# Fitting a nanobody to the oily and charged surface of Arcpr_0226

Oily side chains gain from being buried, while charged ones pay for losing their water unless a partner makes up for it. The site considered here, on the UPF0248 protein Arcpr_0226 from Archaeoglobi, mixes both kinds across a helix, strands and loops, so a binder has to cover one without stranding the other.

The target sequence: MKIKEILDKFKWHPNYDISKVTVVYIDRPKGFSEIRGDEIEKAGYKFLYLKSGLMIPVHRVVEIRYDKEVVWRKGDVEKQV

The starting nanobody (VHH): EVQLVESGGGLVQAGGSLGLSCSASGLVFILYNMGWYRQAPGKQREFVARITDGDRINYADTVKGRFTISRDNAKNTVYLQMNSLKPEDTAVYYCSSRLGTREPYWGQGTLVTVSS

In silico complex, binder last:
């Protein structure tokens, strides 16, 4: 599932709270930075557009969590059985 | 902790119907692909039905037209309606949940016995 589709499900689904989403991305000065789902104005296929005006390239995203569950991680490989 | 709990198994006569359900907890259900597999004695576990997080549905050829999978995202539950049951449908039925390409979670199974 693409990152945009995941974030849009949390944004629009009545049983989920976008403010419980954490997005972890590569940030050059610090290595990694976190943003909350409610800081995102719009999720695109190539960029996340923040309410601050910042644009984060989707390819820099390394992890998405909902509450404590990691729901997406860059480079995940399915292991059989 | 993720738990999948199947229910609704039992004994039914050939030609009859039976509904299975699987209740999921400890996961963000709307993102998971849900499925049903079955294993008859002495056989390998086989695919029965799958419903994706986007509601795309697939069936094994042996059950098409007789079985219907559905999901209720508000109840964190997936269902399998089994109609026109045959003795060869006798098996332990397992619920599965999978997030993307990750290893699936499995339930403990529920026994379905179809008598002739």
């Amino acid at each position: 599932m693409k990152i945009k589709e995941i974030l849009d499900k949390f944004k629009w689904h009545p049983n989920y709270d976008i403010s419980k989403v954490t997005v972890v991305y590569i940030d050059r000065p610090k290595g990694f930075s976190e943003i909350r789902g409610d800081e995102i104005e719009k999720a695109g296929y190539k960029f996340l557009y923040l309410k601050s005006g910042l644009m984060i390239p989707v390819h820099r995203v390394v992890e998405i969590r909902y509450d404590k569950e990691v729901v997406w991680r860059k480079g995940d490989v399915e292991k059989q059985v | 902790e993720v738990q999948l709990v199947e229910s609704g198994g039992g004994l039914v006569q050939a030609g009859g119907s039976l509904g299975l359900s699987c209740s999921a907890s400890g996961l963000v259900f709307i993102l998971y692909n849900m499925g049903w597999y079955r294993q008859a004695p002495g056989k390998q576990r086989e695919f029965v039905a799958r419903i994706t997080d986007g509601d795309r549905i697939n069936y094994a050829d042996t059950v098409k037209g007789r079985f219907t999978i559905s999901r209720d995202n508000a109840k964190n539950t997936v269902y399998l309606q089994m109609n026109s049951l045959k003795p060869e449908d006798t098996a332990v039925y397992y619920c599965s949940s999978r997030l993307g390409t990750r290893e699936p979670y499995w339930g403990q199974g529920t026994l379905v016995t179809v008598s002739s």

Every structure and outcome below was computed, and none has been tested in the lab. Residues are numbered sequentially along each chain, not by an antibody scheme. Each candidate mutated the best nanobody so far, the baseline, and was compared with it.

## CDR1 and the flanking loops

The first candidate was F29L, in CDR1, where the phenylalanine only grazed target Y16. The variant showed poorer predicted binding and could not be placed confidently on the target. So light a contact hardly explains this; perhaps the ring supported the loop's shape.

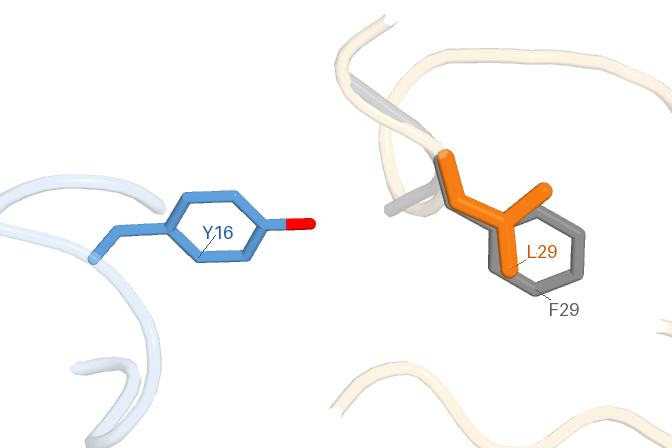
F29L near target Y16, with the old side chain in gray, the new one in orange and target residues in blue. Dashes in these pictures mark polar contacts in a single prediction; the discussion ignores those that don't recur across predictions.

F29G+R102I removed the same ring along with a CDR3 arginine, which hydrogen-bonded to the backbone of target V70 and formed a salt bridge with D76, despite lying near the positive R73. For predicted binding, the pair was severely detrimental, leaving no reliable pose. Glycine may have loosened CDR1, and isoleucine can make neither polar bond.

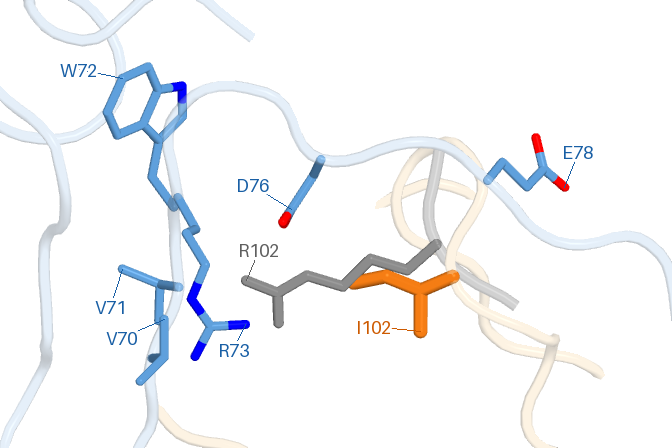
R102I laid onto the earlier pose, with target V70, R73 and D76.

Next came L31F+Y32W. The leucine rested against target M1, F10 and V71, and the tyrosine hydrogen-bonded to target E69. Predicted affinity fell sharply, and no convincing complex emerged. Larger rings may have crowded the interface, and tryptophan lacks tyrosine's hydroxyl.

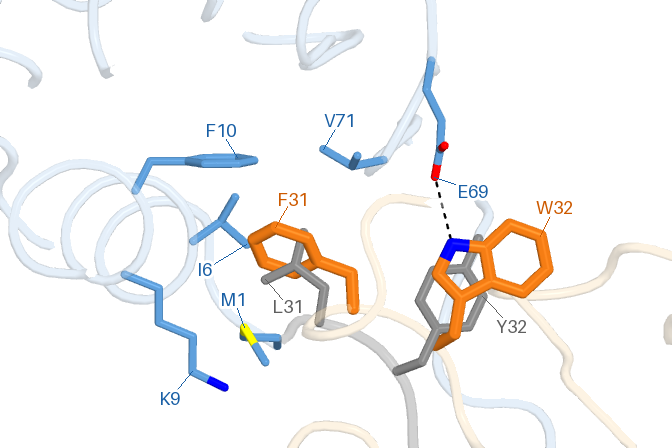
L31F+Y32W with target M1, F10, E69 and V71.

L31A+D53N changed that leucine together with a CDR2 aspartate, which touched target M1 and made a backbone hydrogen bond with K9. This variant showed far poorer predicted binding, with no dependable pose. Alanine may have left the oily patch underfilled, though losing a negative charge near target K9 could also have mattered.

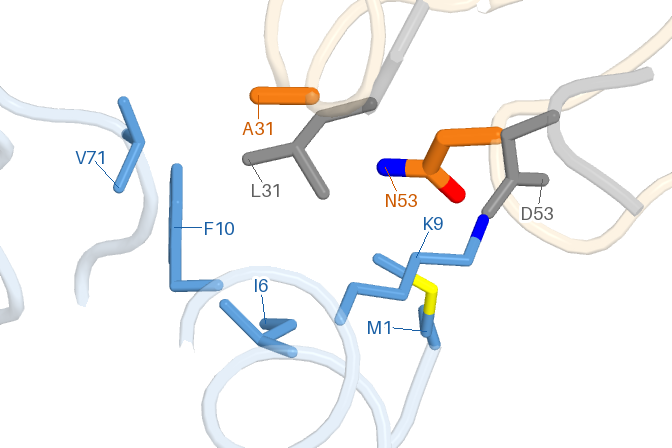
L31A+D53N with target M1, K9, F10 and V71.

Y32H+R102Y replaced the partners of target E69 and of target V70 and D76. The combination was modelled as highly detrimental, and its placement was uncertain. Histidine may be too short to reach the glutamate, and tyrosine cannot form a salt bridge.

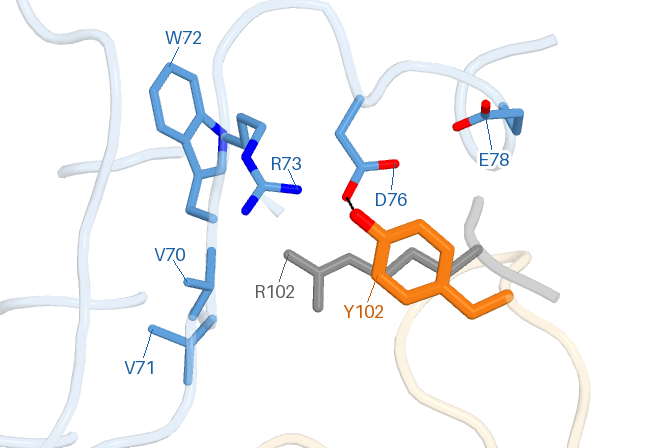
R102Y with target V70, R73 and D76.

L31P changed only the leucine lying on target M1, F10 and V71. It greatly weakened predicted affinity, and the nanobody found no settled position. Proline has little reach and no backbone NH, so it probably harmed both packing and loop shape.

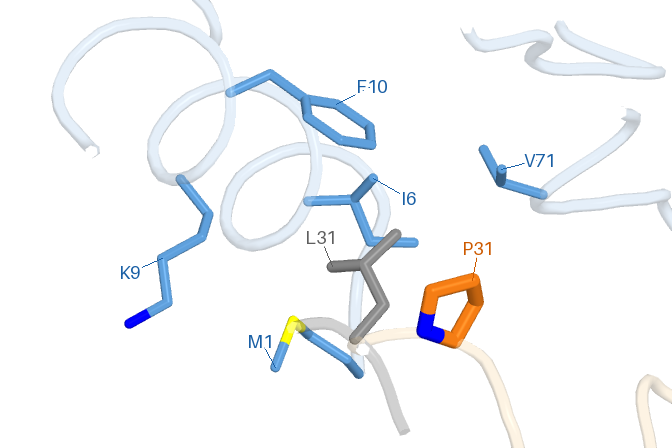
L31P with target M1, F10 and V71.

I30D put a charge where isoleucine had leaned on target H13 and Y16. The variant showed much poorer computed binding, without a trustworthy pose. A carboxylate was likely a costly substitute for hydrocarbon against those rings. None of these candidates displaced the starting baseline.

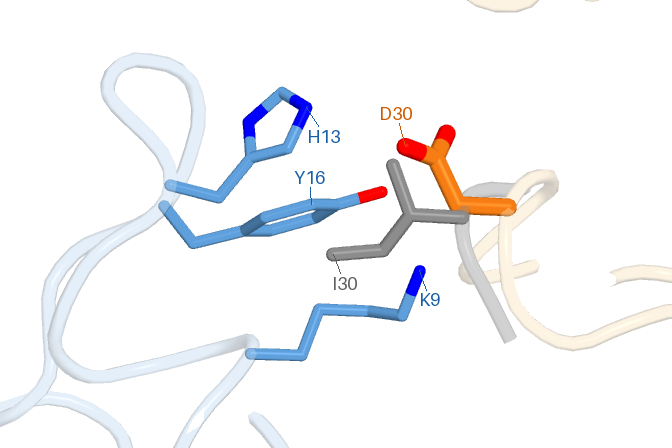
I30D with target H13 and Y16.

## CDR3 and the patch around target M1

G100F added a ring at a CDR3 glycine that had no steady contact with the target. For predicted binding it was strongly beneficial, and it became the baseline. F100 packed against target M1, W72, D76, V77 and E78, probably filling vacant space with buried hydrophobic surface. Nanobody I30 also reached target K9 and R98 met the like-charged target K79, while T101 stopped packing on target E78.

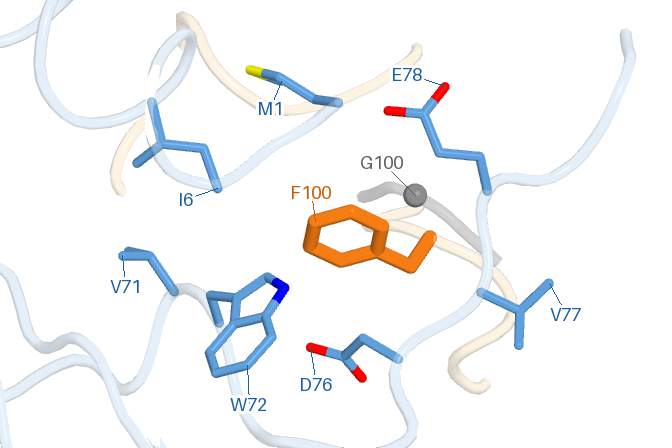
G100F with target M1, W72, D76, V77 and E78.

R56P+L99F combined a CDR2 arginine that had no lasting target contact with a CDR3 leucine that lay on target V71. Predicted affinity dropped steeply, no pose was convincing, and the pair was discarded. Either proline distorted CDR2 or the ring fitted badly against the valine; the pairing could not say which.

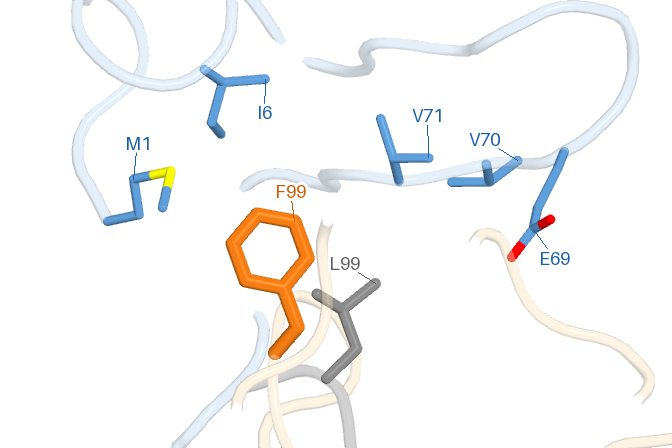
L99F with target V71 and its neighbors.

L31V+E103P shortened the leucine, by then touching target M1, I6, F10 and V71, and replaced a CDR3 glutamate with no stable contact. The variant showed better predicted binding, and both mutations were kept. V31 touched target M1 and V71, nanobody D53 gained packing on target K9, and P103 stayed out of contact. Valine may have fitted more comfortably, or proline may have stiffened CDR3.

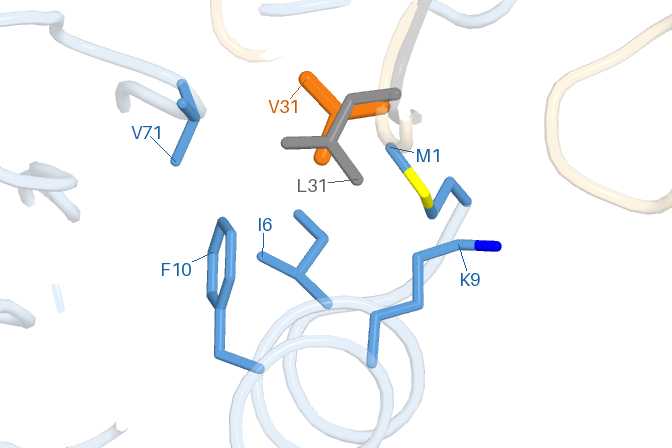
L31V with target M1, I6, F10 and V71.

## The target's C-terminal loop and helix

T101D altered a threonine that packed on target V77 and K79 and shared a backbone-to-backbone hydrogen bond with V77. It was computed to be beneficial and joined the baseline. The aspartate kept those contacts, and nanobody N33 gained one with target V81. Attraction to target K79 may have outweighed the newly close negative charge of D76, although no salt bridge appeared.

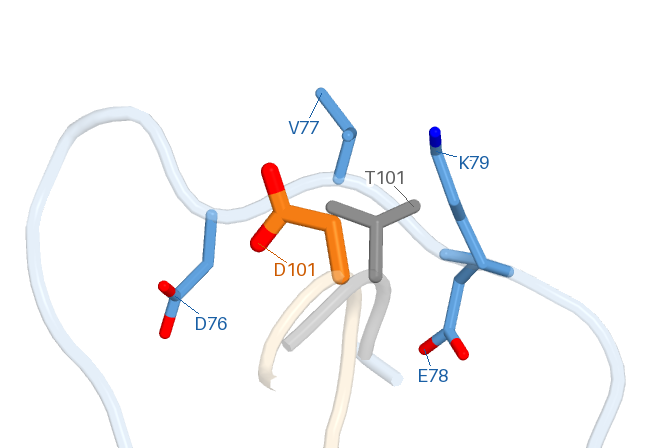
T101D with target D76, V77 and K79.

G54D+S96T changed a CDR2 glycine that brushed target K9 and a CDR3 serine that brushed target V81. The pair improved predicted affinity and was carried forward. D54 still only skimmed the lysine, whereas T96 packed on the valine. Threonine's extra methyl is a plausible cause, but the added charge near target K9 may have contributed.

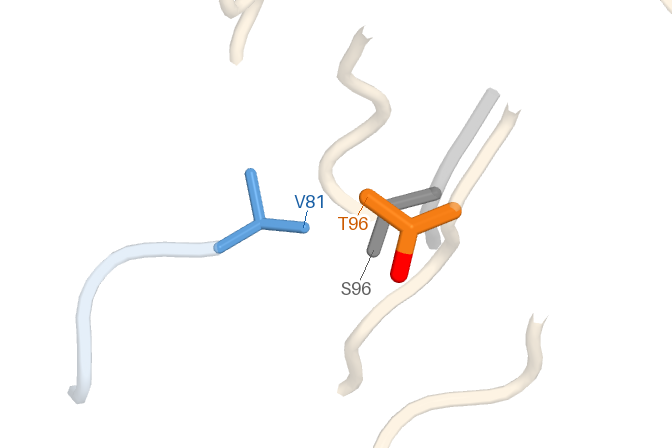
S96T with target V81.

V31W enlarged a valine that, in this baseline, contacted target M1, F10 and V71. The variant showed far poorer predicted binding and was set aside. Tryptophan kept those partners and added target I6 and K9, and nanobody V28 touched target Y16. However, nanobody D53 lost its hold on target M1 and K9 and sat near the negative E78. The bulky ring apparently won its contacts by displacing CDR2.

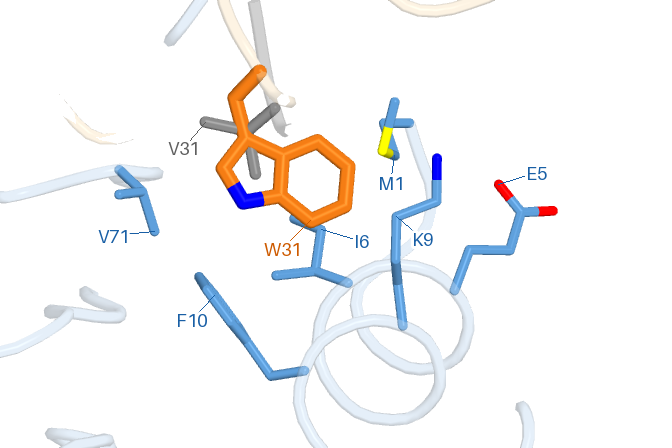
V31W with target M1, I6, K9, F10 and V71.

## The CDR1 and CDR3 sides of the interface

G26T+F29E changed CDR1 residues that made only glancing contact with target E69 and Y16, respectively. Together they were predicted to be very detrimental, with no credible pose. Those faint contacts explain little, but losing glycine's flexibility or the phenylalanine ring could have reshaped the loop.

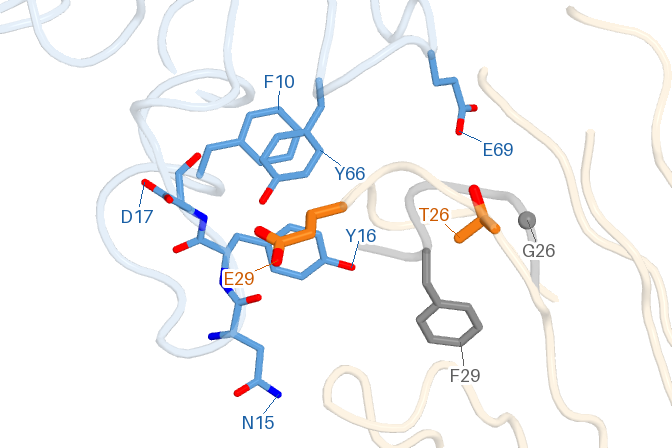
G26T+F29E laid onto the earlier pose, with target Y16 and E69.

F100G+D101T reverted the ring lying on target M1, W72 and D76 through E78, and the aspartate on target V77 and K79. Predicted affinity was greatly weakened. G100 merely skimmed target V77, E78 and K79, while T101 packed on D76, V77 and K79 without the backbone hydrogen bond. Nanobody N33 also lost target V81. Given the earlier effect of G100F alone, the missing ring probably accounted for much of the loss.

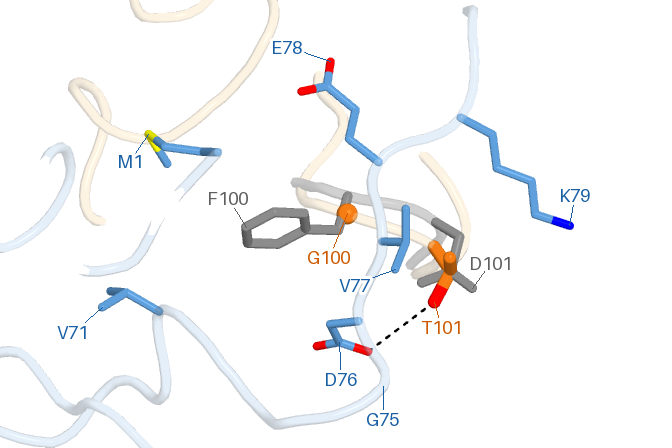
F100G+D101T with target M1, D76, V77, E78 and K79.

V28A trimmed a valine nestled among target F10, Y66, E69 and V71, with a backbone hydrogen bond to E69. The variant showed much poorer modelled binding and could not be positioned reliably. Alanine can still make backbone bonds, so lost hydrophobic packing was the likelier cause.

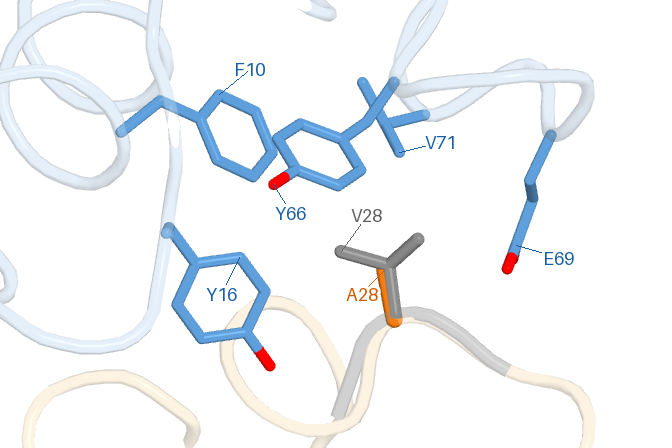
V28A laid onto the earlier pose, with target F10, Y66, E69 and V71.

I30P+S97I replaced the isoleucine on target K9, H13 and Y16 and a serine at the fringe of target V81. This was heavily detrimental to predicted binding and gave no clear pose. Proline may have bent CDR1 away from the target's rings, though the bulk added at position 97 could share the blame.

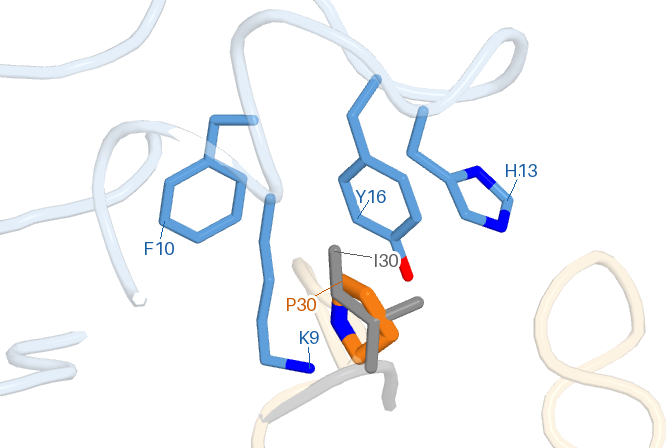
I30P laid onto the earlier pose, with target K9, H13 and Y16.

D101T alone reverted the aspartate that lay near target D76, packed on V77 and K79, and hydrogen-bonded to the V77 backbone. It weakened predicted affinity, so the aspartate stayed. Threonine kept the packing and the bond, but nanobody R50 lost a hydrogen bond to target Q80, D53 lost target M1, and T96 lost target V81. The aspartate may have helped seat the wider interface.

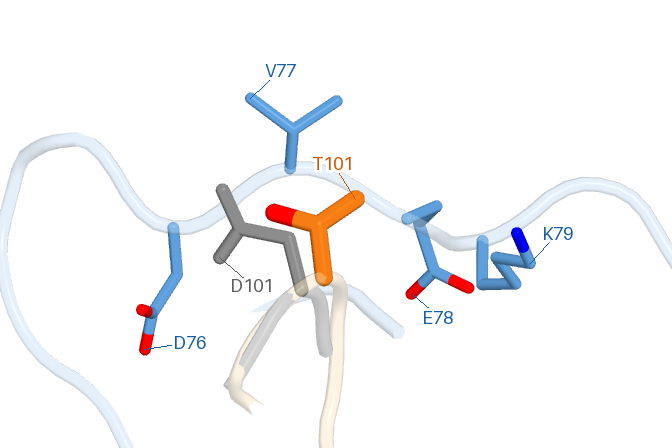
D101T with target D76, V77 and K79.

## What this target wants

The best design carried L31V+G54D+S96T+G100F+T101D+E103P. It had a confidently modelled interface and far better predicted binding than the start.

Its sequence: EVQLVESGGGLVQAGGSLGLSCSASGLVFIVYNMGWYRQAPGKQREFVARITDDDRINYADTVKGRFTISRDNAKNTVYLQMNSLKPEDTAVYYCTSRLFDRPPYWGQGTLVTVSS

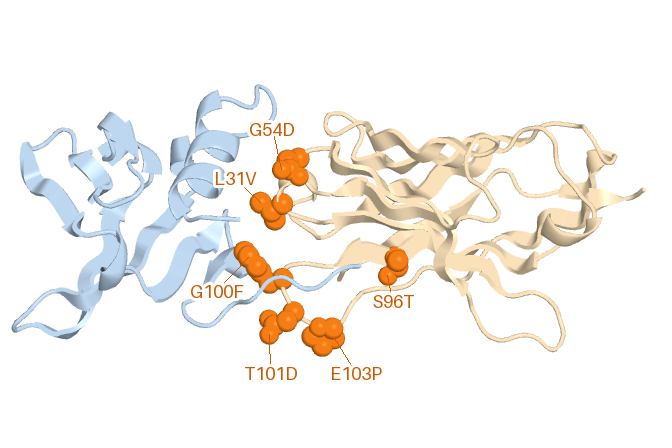
The final complex, with the target in pale blue, the nanobody in pale orange and the changed side chains as orange spheres.

The predictions favor an aliphatic CDR1 face: V28 against target F10, Y66 and V71, I30 against target H13 and Y16, and a valine or leucine at 31 against target M1 and V71. In CDR3, they favor phenylalanine at 100, the largest gain from any step, beside L99 on target V71.

Around this core, they favor aspartate at 101 near target K79 and, less certainly, threonine at 96 on target V81. The best design also retained Y32 for target E69, R50 for target Q80 and V81, D53 for target K9, and R102 for target V70 and D76, though none was tested alone.

The predictions argue against shrinking V28, putting an acid at 30, placing proline or tryptophan at 31, and replacing F29, however little it touches. Extra bulk was favored at 100, where space seemed free, and disfavored at 31, where it came at the cost of a neighboring loop's contacts.